# Mutating an antibody Fv against an HPr family phosphocarrier protein

The target, an HPr family phosphocarrier protein from Pumilibacter: MVFKETAVGRVFTHTDAQQIVGRCMRYDSEITFEMGTKKINGKSLMGVISMALKSDDVVTVIAKGDDQEDALAAAVKMLSAKHPE

The starting heavy and light chains, each numbered sequentially: VH: DVQLQESGPSLVKPSQTLSLTCSVTGDSVTSNVWSWIRKFPGNRLEYMGYVLPRGGTYYNPSLKSRISITRDTSKNQYYLDLNSVTTEDTATYYCANGGLDYWGQGTLVTVSA VL: DIVLTQSPATLSVTPGNSVSLSCRASQSVYNKLHWYQQKSHESPRLLIKAASTLASGIPSRFSGSGSGTDFTLSINSVETEDFGMYFCQQDFGLPLTFGGGTKLEIK

Backbone model:
């Protein structure tokens, strides 16, 4: 598995959560977002919404699977982006 | 474990505001996502919206901004306000957690002149 | 909105026989499709999460299958306590949406 810690780039709306979950669903790897004691499935819409992500929250992204490097890079990029895609 | 209980009036007149309370026990209203759902006569279910641990909300666009979901952290309660009701808002109203695995018992609200 | 279409609307079954209930989504929801049972005067009860995972405390005669747009809830050897409404629900997109339900009646 691979992991990387990143700072969240902006306040995540429900639309932002839908976008990151939709992107994560394109990868075969398991994707986990860890913040404090919370471990959230990156492919769970209500899970990601429940994190209430905002600027400078620190999230560890964990990816495990055949495409784990690509999954990690994509999730980190979306979490750290200052602007929606 | 987690328990949810709806309370409020069972009869509301058209054009009034429907106001309901959900009392939460076994969890904190500030530690989870909390939802409102309604079931119309004829068994159609509609997801109405949620409130986040930090107070942010989501509302189903079908409710045309008539909806407000708020909370009182000191009472461990969250609330539904639905403005300008019509007879088409007659339904059983449920509170639930974000994952929809814990539901209240439901409360029937009839909108009638 | 993601539309979930359930069929049949009503299903009559003799206890001991097996049934399958259908849910079709208007677009792929991957495995983000869940099944609920609701008996008269009760709140919905989660049966199956994520298309195929049996919820805690649910009898093994219930099972779910499918992915993408076509999903099935199966009840092997229906018992009299199983009659009531069955709903599918998706949480791939907002708003969360429910199917129109299938009423299971005991012959």
């Amino acid at each position: 598995m691979v992991f990387k810690e990143t700072a969240v780039g902006r306040v995540f709306t429900h639309t932002d959560a839908q976008q990151i979950v939709g992107r994560c669903m394109r990868y075969d790897s398991e994707i986990t977002f860890e913040m404090g004691t919370k471990k959230i499935n990156g492919k769970s819409l209500m899970g990601v919404i429940s994190m209430a992500l905002k600027s400078d929250d620190v999230v560890t992204v964990i990816a495990k699977g055949d495409d784990q490097e690509d999954a990690l890079a994509a999730a980190v990029k979306m979490l750290s982006a200052k602007h929606p895609e | 474990d987690v328990q949810l209980q709806e309370s409020g009036p069972s009869l509301v007149k058209p054009s009034q505001t429907l106001s309901l309370t959900c009392s939460v026990t076994g969890d904190s209203v500030t530690s989870n996502v909390w939802s409102w759902i309604r079931k119309f006569p004829g068994n159609r279910l509609e997801y109405m919206g949620y409130v986040l641990p930090r107070g942010g909300t989501y509302y189903n666009p079908s409710l045309k901004s008539r909806i407000s979901i708020t909370r009182d952290t000191s009472k461990n309660q969250y609330y539904l306000d639905l403005n300008s009701v019509t007879t088409e808002d007659t339904a059983t109203y449920y509170c639930a957690n974000g994952g929809l695995d814990y539901w209240g018992q439901g409360t029937l609200v009839t909108v009638s002149a | 909105d993601i539309v979930l279409t359930q069929s049949p609307a009503t299903l009559s079954v003799t206890p001991g026989n097996s049934v399958s209930l259908s849910c079709r989504a208007s677009q792929s929801v991957y495995n983000k499709l869940h099944w609920y049972q609701q008996k008269s005067h009760e709140s919905p009860r989660l049966l199956i999460k994520a298309a195929s995972t049996l919820a805690s405390g649910i009898p093994s005669r219930f099972s779910g299958s499918g992915s993408g747009t076509d999903f099935t809830l199966s009840i092997n050897s229906v018992e009299t306590e199983d009659f009531g409404m069955y709903f599918c629900q998706q949480d791939f997109g907002l708003p969360l949406t429910f199917g129109g339900g299938t009423k299971l009646e005991i012959k």

All structures and binding outcomes here are computed predictions, and none has been measured in an experiment.

## 1. Light L96F

Could light L96F weaken the interaction with the target, relative to the parent sequence (the best design so far, here the starting one)?

Result: Yes, it is predicted to weaken it, and the mutation is dropped. Light Leu96, in CDR-L3, has no stable contact with the target, and with phenylalanine there the complex cannot be modelled confidently. The larger ring may not fit, though the contacts offer no explanation.

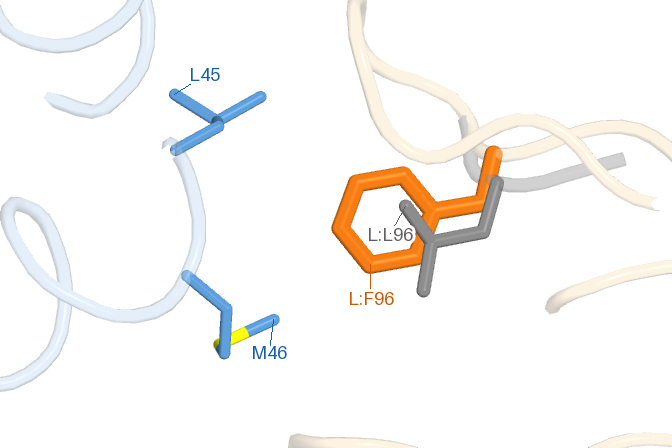
Light L96F near target Leu45 and Met46, with the old side chain gray, the new one orange and target residues blue. Each close-up shows one of several predicted models, with close polar atoms joined by dashes; the text counts only contacts that most of the models share.

## 2. Heavy G98F

Compared with the parent sequence, does the heavy G98F variant bind better?

Result: No, predicted binding declines sharply, and the parent sequence stays. Heavy Gly98, in CDR-H3, only grazes target Met46. The variant has no reliable modelled arrangement, which suggests that a bulky, rigid ring is hard to accommodate here.

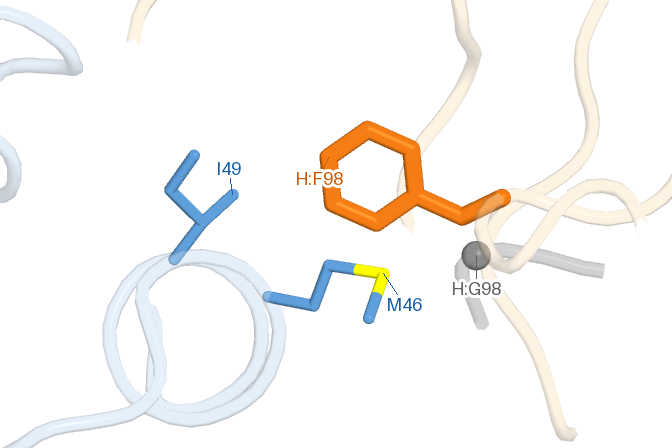
Heavy G98F with target Met46 and Ile49.

## 3. Light G93K

True or false: light G93K strengthens binding to the target.

Result: True, predicted binding improves, and this variant becomes the parent sequence. Light Gly93, in CDR-L3, just brushes target Gln18 and Leu45. Lysine packs against Gln18, and neighbouring light Leu94 gains contact with target Ile49. Replacing glycine may both add contact surface and steady the loop.

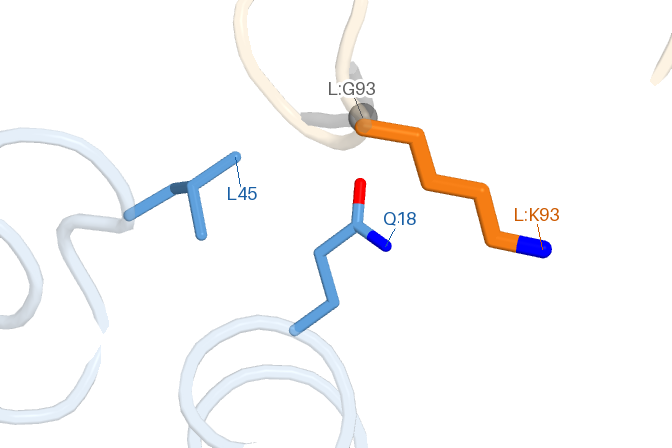
Light G93K with target Gln18 and Leu45.

## 4. Heavy Y50L

How is binding affected by heavy Y50L?

Result: Negatively, in the prediction, so tyrosine stays. Heavy Tyr50, in CDR-H2, lies against Met46 and Ile49 on a target helix. Leucine keeps Met46 but loses Ile49. Being hydrophobic seems insufficient, since the shorter side chain does not span both residues.

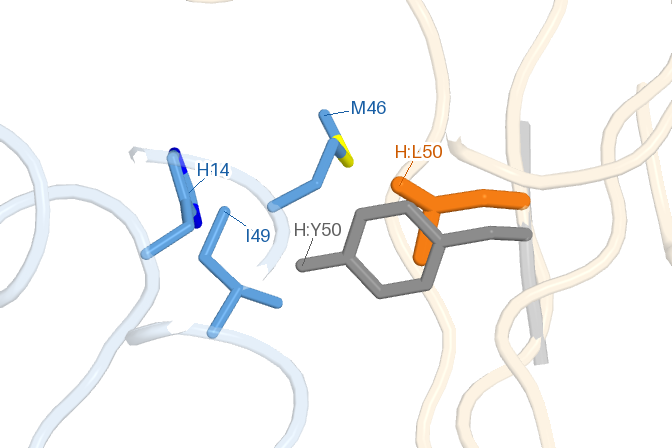
Heavy Y50L with target His14, Met46 and Ile49.

## 5. Heavy S31Y

Will the target be bound less tightly after heavy S31Y?

Result: No, about equally tightly by prediction, and the parent sequence stays. Neither serine nor tyrosine at this CDR-H1 position holds a steady contact with the target. Elsewhere, heavy Val33 gains target Met46 while light Leu94 loses target Ile49. A larger side chain apparently adds little without a partner to touch.

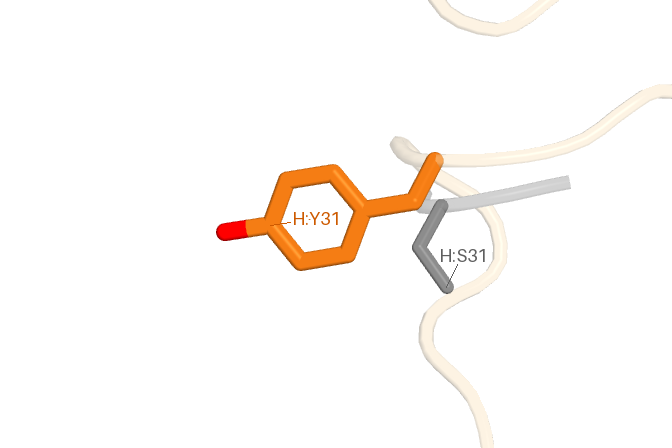
Heavy S31Y, with no target residue near enough to be drawn.

## 6. Light D91G

Could light D91G weaken the interaction with the target?

Result: Yes, it likely weakens it in the model, so aspartate stays. Either residue at this CDR-L3 position scarcely touches target Leu45. Heavy Val33 gains target Met46 and heavy Arg54 gains a hydrogen bond to the backbone of target Ala52, while light Leu94 loses target Ile49. These shifts do not clearly explain the decline; glycine may loosen the loop.

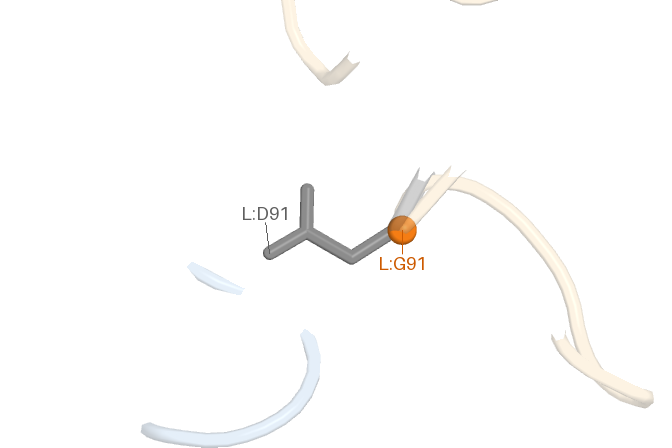
Light D91G, with no target residue near enough to be drawn.

## 7. Light Y30R

Does the light Y30R variant improve on the parent sequence?

Result: No, predicted binding declines, and the mutation is dropped. Light Tyr30, in CDR-L1, rests on target Met25. Arginine keeps that contact and adds a hydrogen bond to the Met25 backbone. Light Phe92 shifts from target Gly22 to Met25, and light Lys32 stops packing against target Lys43. The new bond apparently does not make up for losing the aromatic ring, a good partner for methionine.

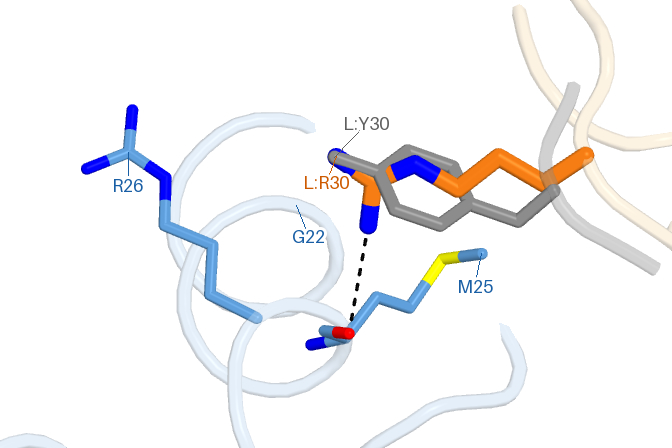
Light Y30R with target Gly22, Met25 and Arg26.

## 8. Light F92S

True or false: light F92S strengthens binding to the target.

Result: False; predicted binding gets weaker, so phenylalanine stays. Light Phe92, in CDR-L3, covers target Gly22, where the lack of a side chain leaves room for a ring to approach the helix. Serine only skims target Met25 and Leu45, and light Lys93 loses its packing against target Gln18. A small polar residue probably leaves this surface uncovered.

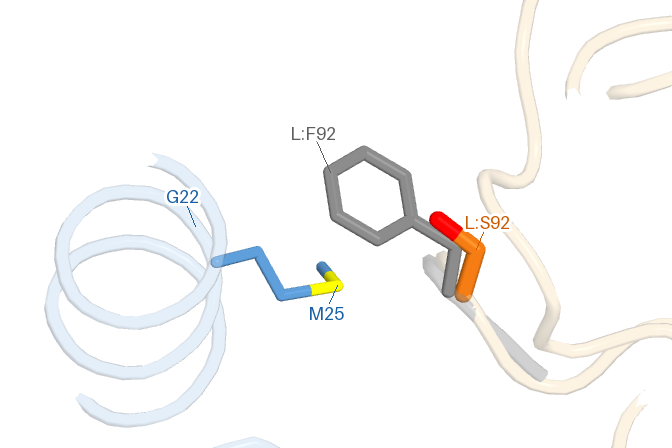
Light F92S with target Gly22 and Met25.

## 9. Light K32R

How is binding affected by light K32R?

Result: Positively, in the prediction, and this variant becomes the parent sequence. Light Lys32, in CDR-L1, packs against target Met25 and Lys43 and hydrogen bonds to the Lys43 backbone. Arginine keeps Met25 but trades Lys43 for Ser44 in the same target loop. Light Phe92 gains target Met25, while light Leu94 loses target Ile49. With the charge unchanged, the benefit may come from the fit of arginine's broad, flat tip.

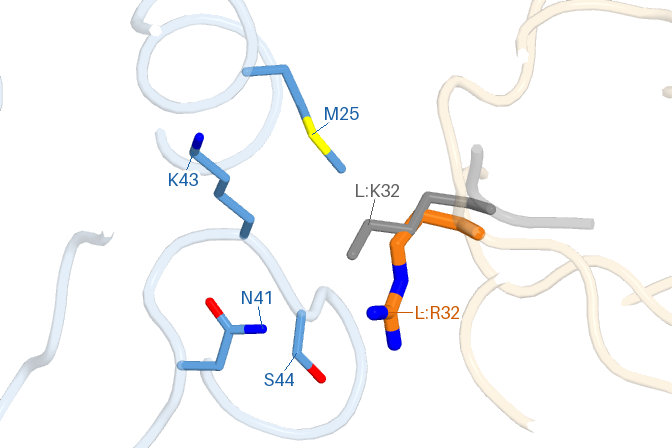
Light K32R with target Met25, Asn41, Lys43 and Ser44.

## 10. Light F92D

Will the target be bound less tightly after light F92D?

Result: Yes, far less tightly by prediction, and the mutation is dropped. Light Phe92 now packs against target Met25, whereas aspartate hardly reaches Met25 or Leu45. Like serine, it gives up the ring, and it probably pays a further price for placing a charge beside nonpolar residues.

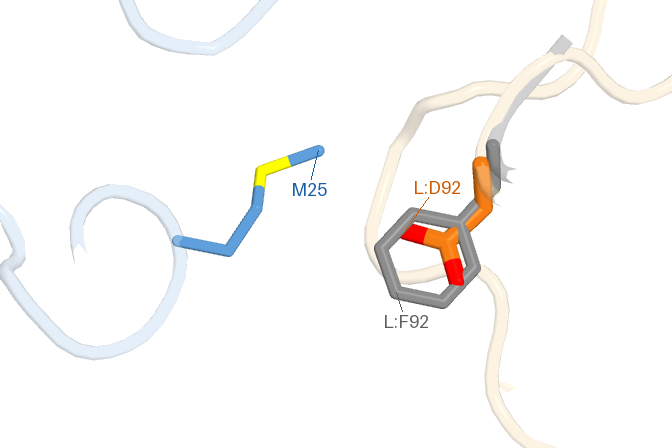
Light F92D with target Met25.

## 11. Heavy G98V

Could heavy G98V weaken the interaction with the target?

Result: Yes, it is expected to weaken it, so glycine stays. Valine turns a glancing touch on target Met46 into real packing, so the contacts alone do not explain the loss. Valine branches next to the backbone and may crowd or strain CDR-H3.

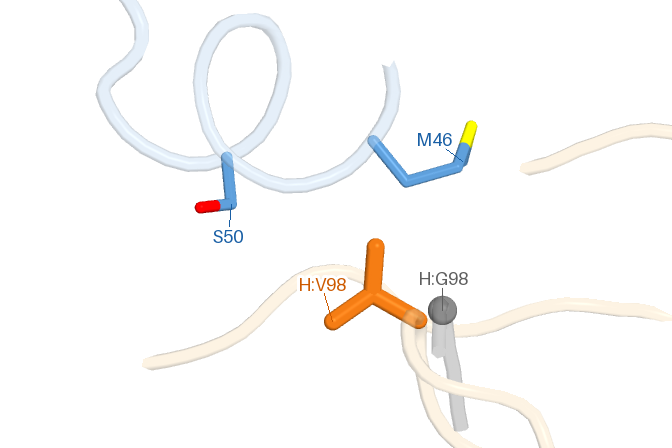
Heavy G98V with target Met46 and Ser50.

## 12. Light Y30G

Compared with the parent sequence, does the light Y30G variant bind better?

Result: No, predicted binding falls steeply, and tyrosine stays. Glycine retains almost none of the contact that light Tyr30 makes with target Met25, and light Phe92 loses Met25 too. The tyrosine may both cover the methionine and help position the other ring.

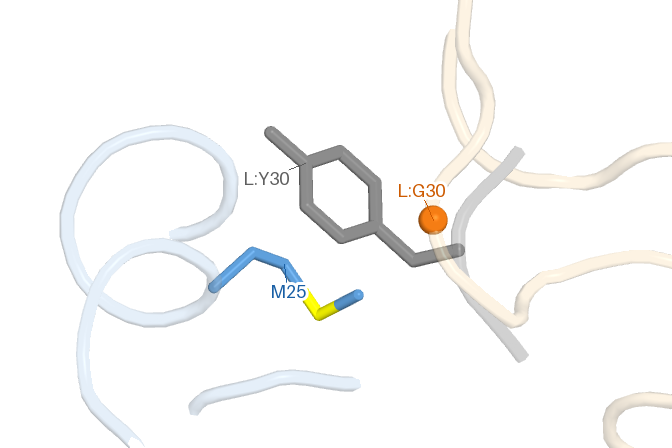
Light Y30G with target Met25.

## 13. Light Y30L

True or false: light Y30L strengthens binding to the target.

Result: False; predicted binding gets much weaker, and the mutation is dropped. Leucine still packs against target Met25, but light Arg32 loses target Ser44. With arginine, glycine and leucine all faring worse, this position seems to need the size and flat face of tyrosine, beyond simply touching Met25.

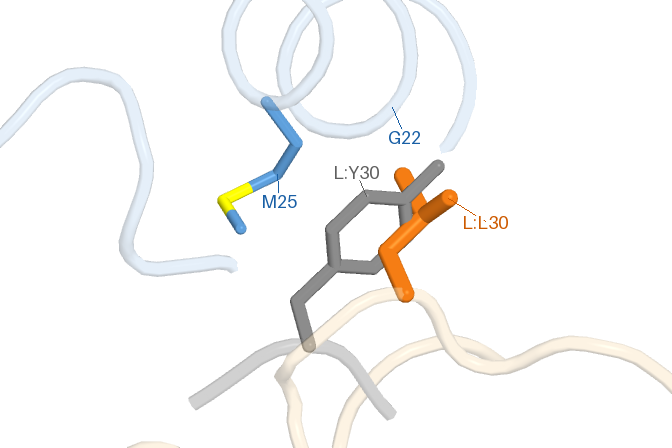
Light Y30L with target Gly22 and Met25.

## 14. Light L96I

How is binding affected by light L96I?

Result: Very negatively, in the prediction, so leucine stays. In the current parent sequence, light Leu96 packs against target Met46, and isoleucine does the same, so the contacts do not account for the drop. Together with the phenylalanine variant, this suggests a site sensitive to exact shape.

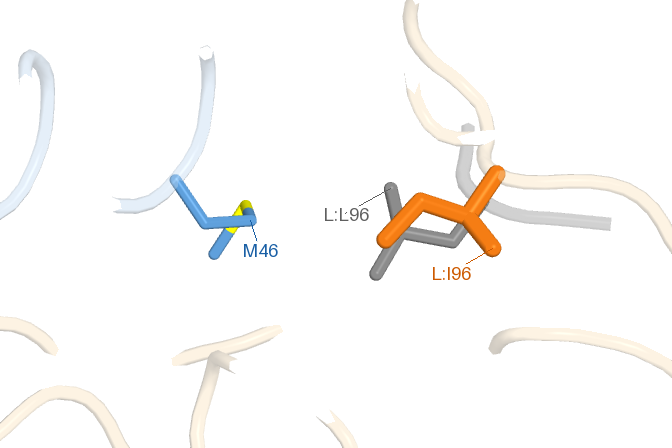
Light L96I with target Met46.

## 15. Light K93V

Will the target be bound less tightly after light K93V?

Result: No, about equally tightly by prediction, and lysine is kept. Light Lys93 by now only brushes target Gln18 and Leu45, as does valine. The earlier gain at this position therefore may owe more to replacing flexible glycine than to lysine's charge.

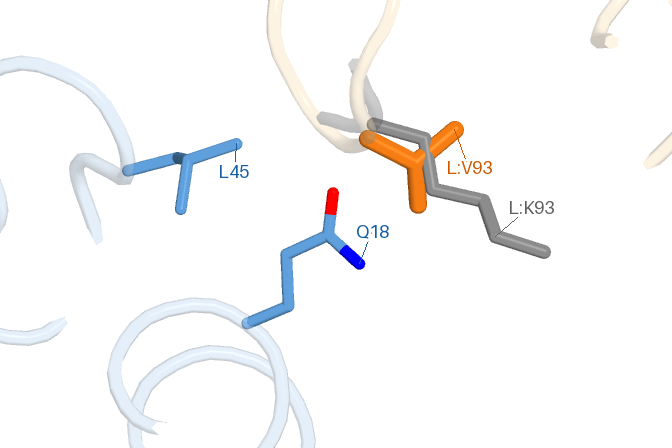
Light K93V with target Gln18 and Leu45.

## 16. Heavy L52M

Could heavy L52M weaken the interaction with the target?

Result: Unlikely; it is predicted to strengthen it, and this variant becomes the parent sequence. Heavy Leu52, in CDR-H2, packs against target Ile49. Methionine keeps that contact and reaches Ala52 in the target loop beyond the helix. Heavy Val33 also gains target Met46 and Ile49, and heavy Pro53 gains target Ser50. The longer, flexible side chain appears to let the heavy chain settle more closely.

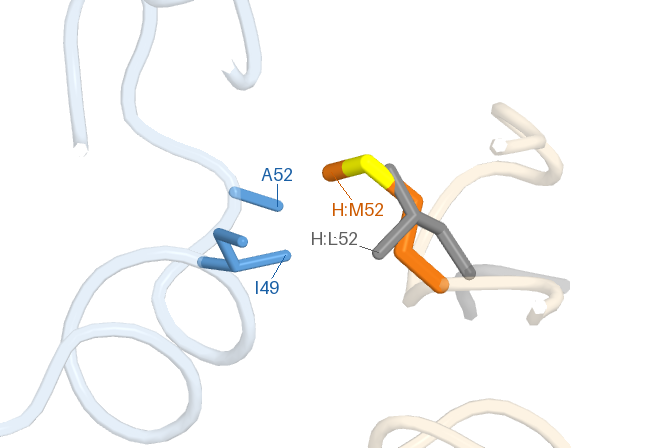
Heavy L52M with target Ile49 and Ala52.

## 17. Heavy G98Q

Does the heavy G98Q variant improve on the parent sequence?

Result: No, predicted binding is on a par, and glycine stays. Glutamine packs against target Met46, which glycine only grazes. However, heavy Val33 loses Met46, heavy Pro53 loses target Ala52, and heavy Arg54 loses its hydrogen bond to the Ala52 backbone. Gains and losses may cancel. Flexibility could explain why glutamine is tolerated where phenylalanine and valine, in earlier parent sequences, are not.

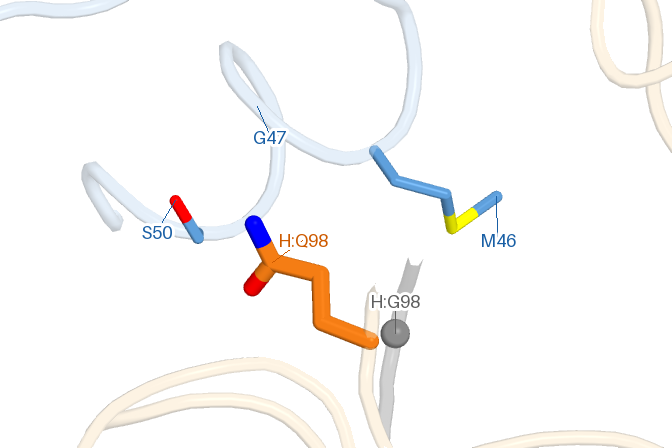
Heavy G98Q with target Met46, Gly47 and Ser50.

## 18. Light F92Y

True or false: light F92Y strengthens binding to the target.

Result: False; predicted binding is essentially unchanged, and phenylalanine is kept. Both rings pack against target Gly22 and Met25, although heavy Pro53 loses target Ala52 in the variant. Given the serine and aspartate outcomes, the ring seems to be what counts, and the hydroxyl brings no evident benefit.

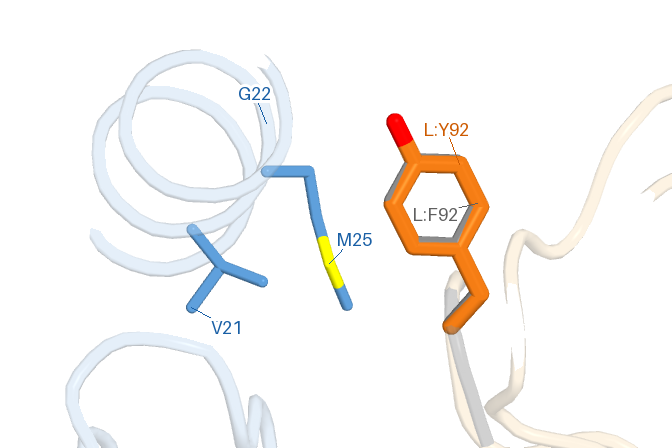
Light F92Y with target Val21, Gly22 and Met25.

## The final design

The best design carries light G93K, light K32R and heavy L52M. It is predicted to bind far better than the starting design, with a confidently modelled interface.

Its sequence: VH: DVQLQESGPSLVKPSQTLSLTCSVTGDSVTSNVWSWIRKFPGNRLEYMGYVMPRGGTYYNPSLKSRISITRDTSKNQYYLDLNSVTTEDTATYYCANGGLDYWGQGTLVTVSA VL: DIVLTQSPATLSVTPGNSVSLSCRASQSVYNRLHWYQQKSHESPRLLIKAASTLASGIPSRFSGSGSGTDFTLSINSVETEDFGMYFCQQDFKLPLTFGGGTKLEIK

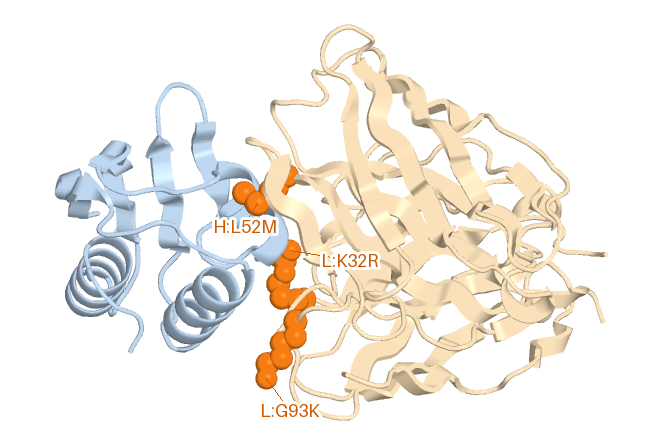
The whole final complex, with the target pale blue, the binder pale orange and side chains that differ from the start as orange spheres.

## What this target wants from a binder

The predictions favor close, largely nonpolar packing on two helical patches of the target. At target Gly22 and Met25, they favor tyrosine at light 30, phenylalanine or tyrosine at light 92, and arginine over lysine at light 32, where it also reaches target Ser44.

At target Met46, Ile49 and Ser50, they favor tyrosine at heavy 50, leucine at light 96, and methionine at heavy 52, extending to target Ala52. Light 93 does better with lysine than with glycine, and valine serves about as well as lysine.

Other modelled contacts are untested by mutation. Heavy Val33 and Pro53 help cover the second patch, heavy Arg54 bonds to the backbone of target Ala52 despite lying near the like charge of target Lys54, and heavy Tyr58 rests on target His14. Light Leu94 touches target His14, Gln18 and Leu45. The backbone of heavy Ser31 hydrogen bonds to target Lys38.

The predictions argue against removing the rings at light 30, light 92 and heavy 50, reshaping light Leu96, replacing light Asp91 with glycine, or putting a rigid ring or branched valine at heavy 98. An extra contact or hydrogen bond does not by itself mean better predicted binding, so each mutation is best judged together with what its neighbours gain and lose.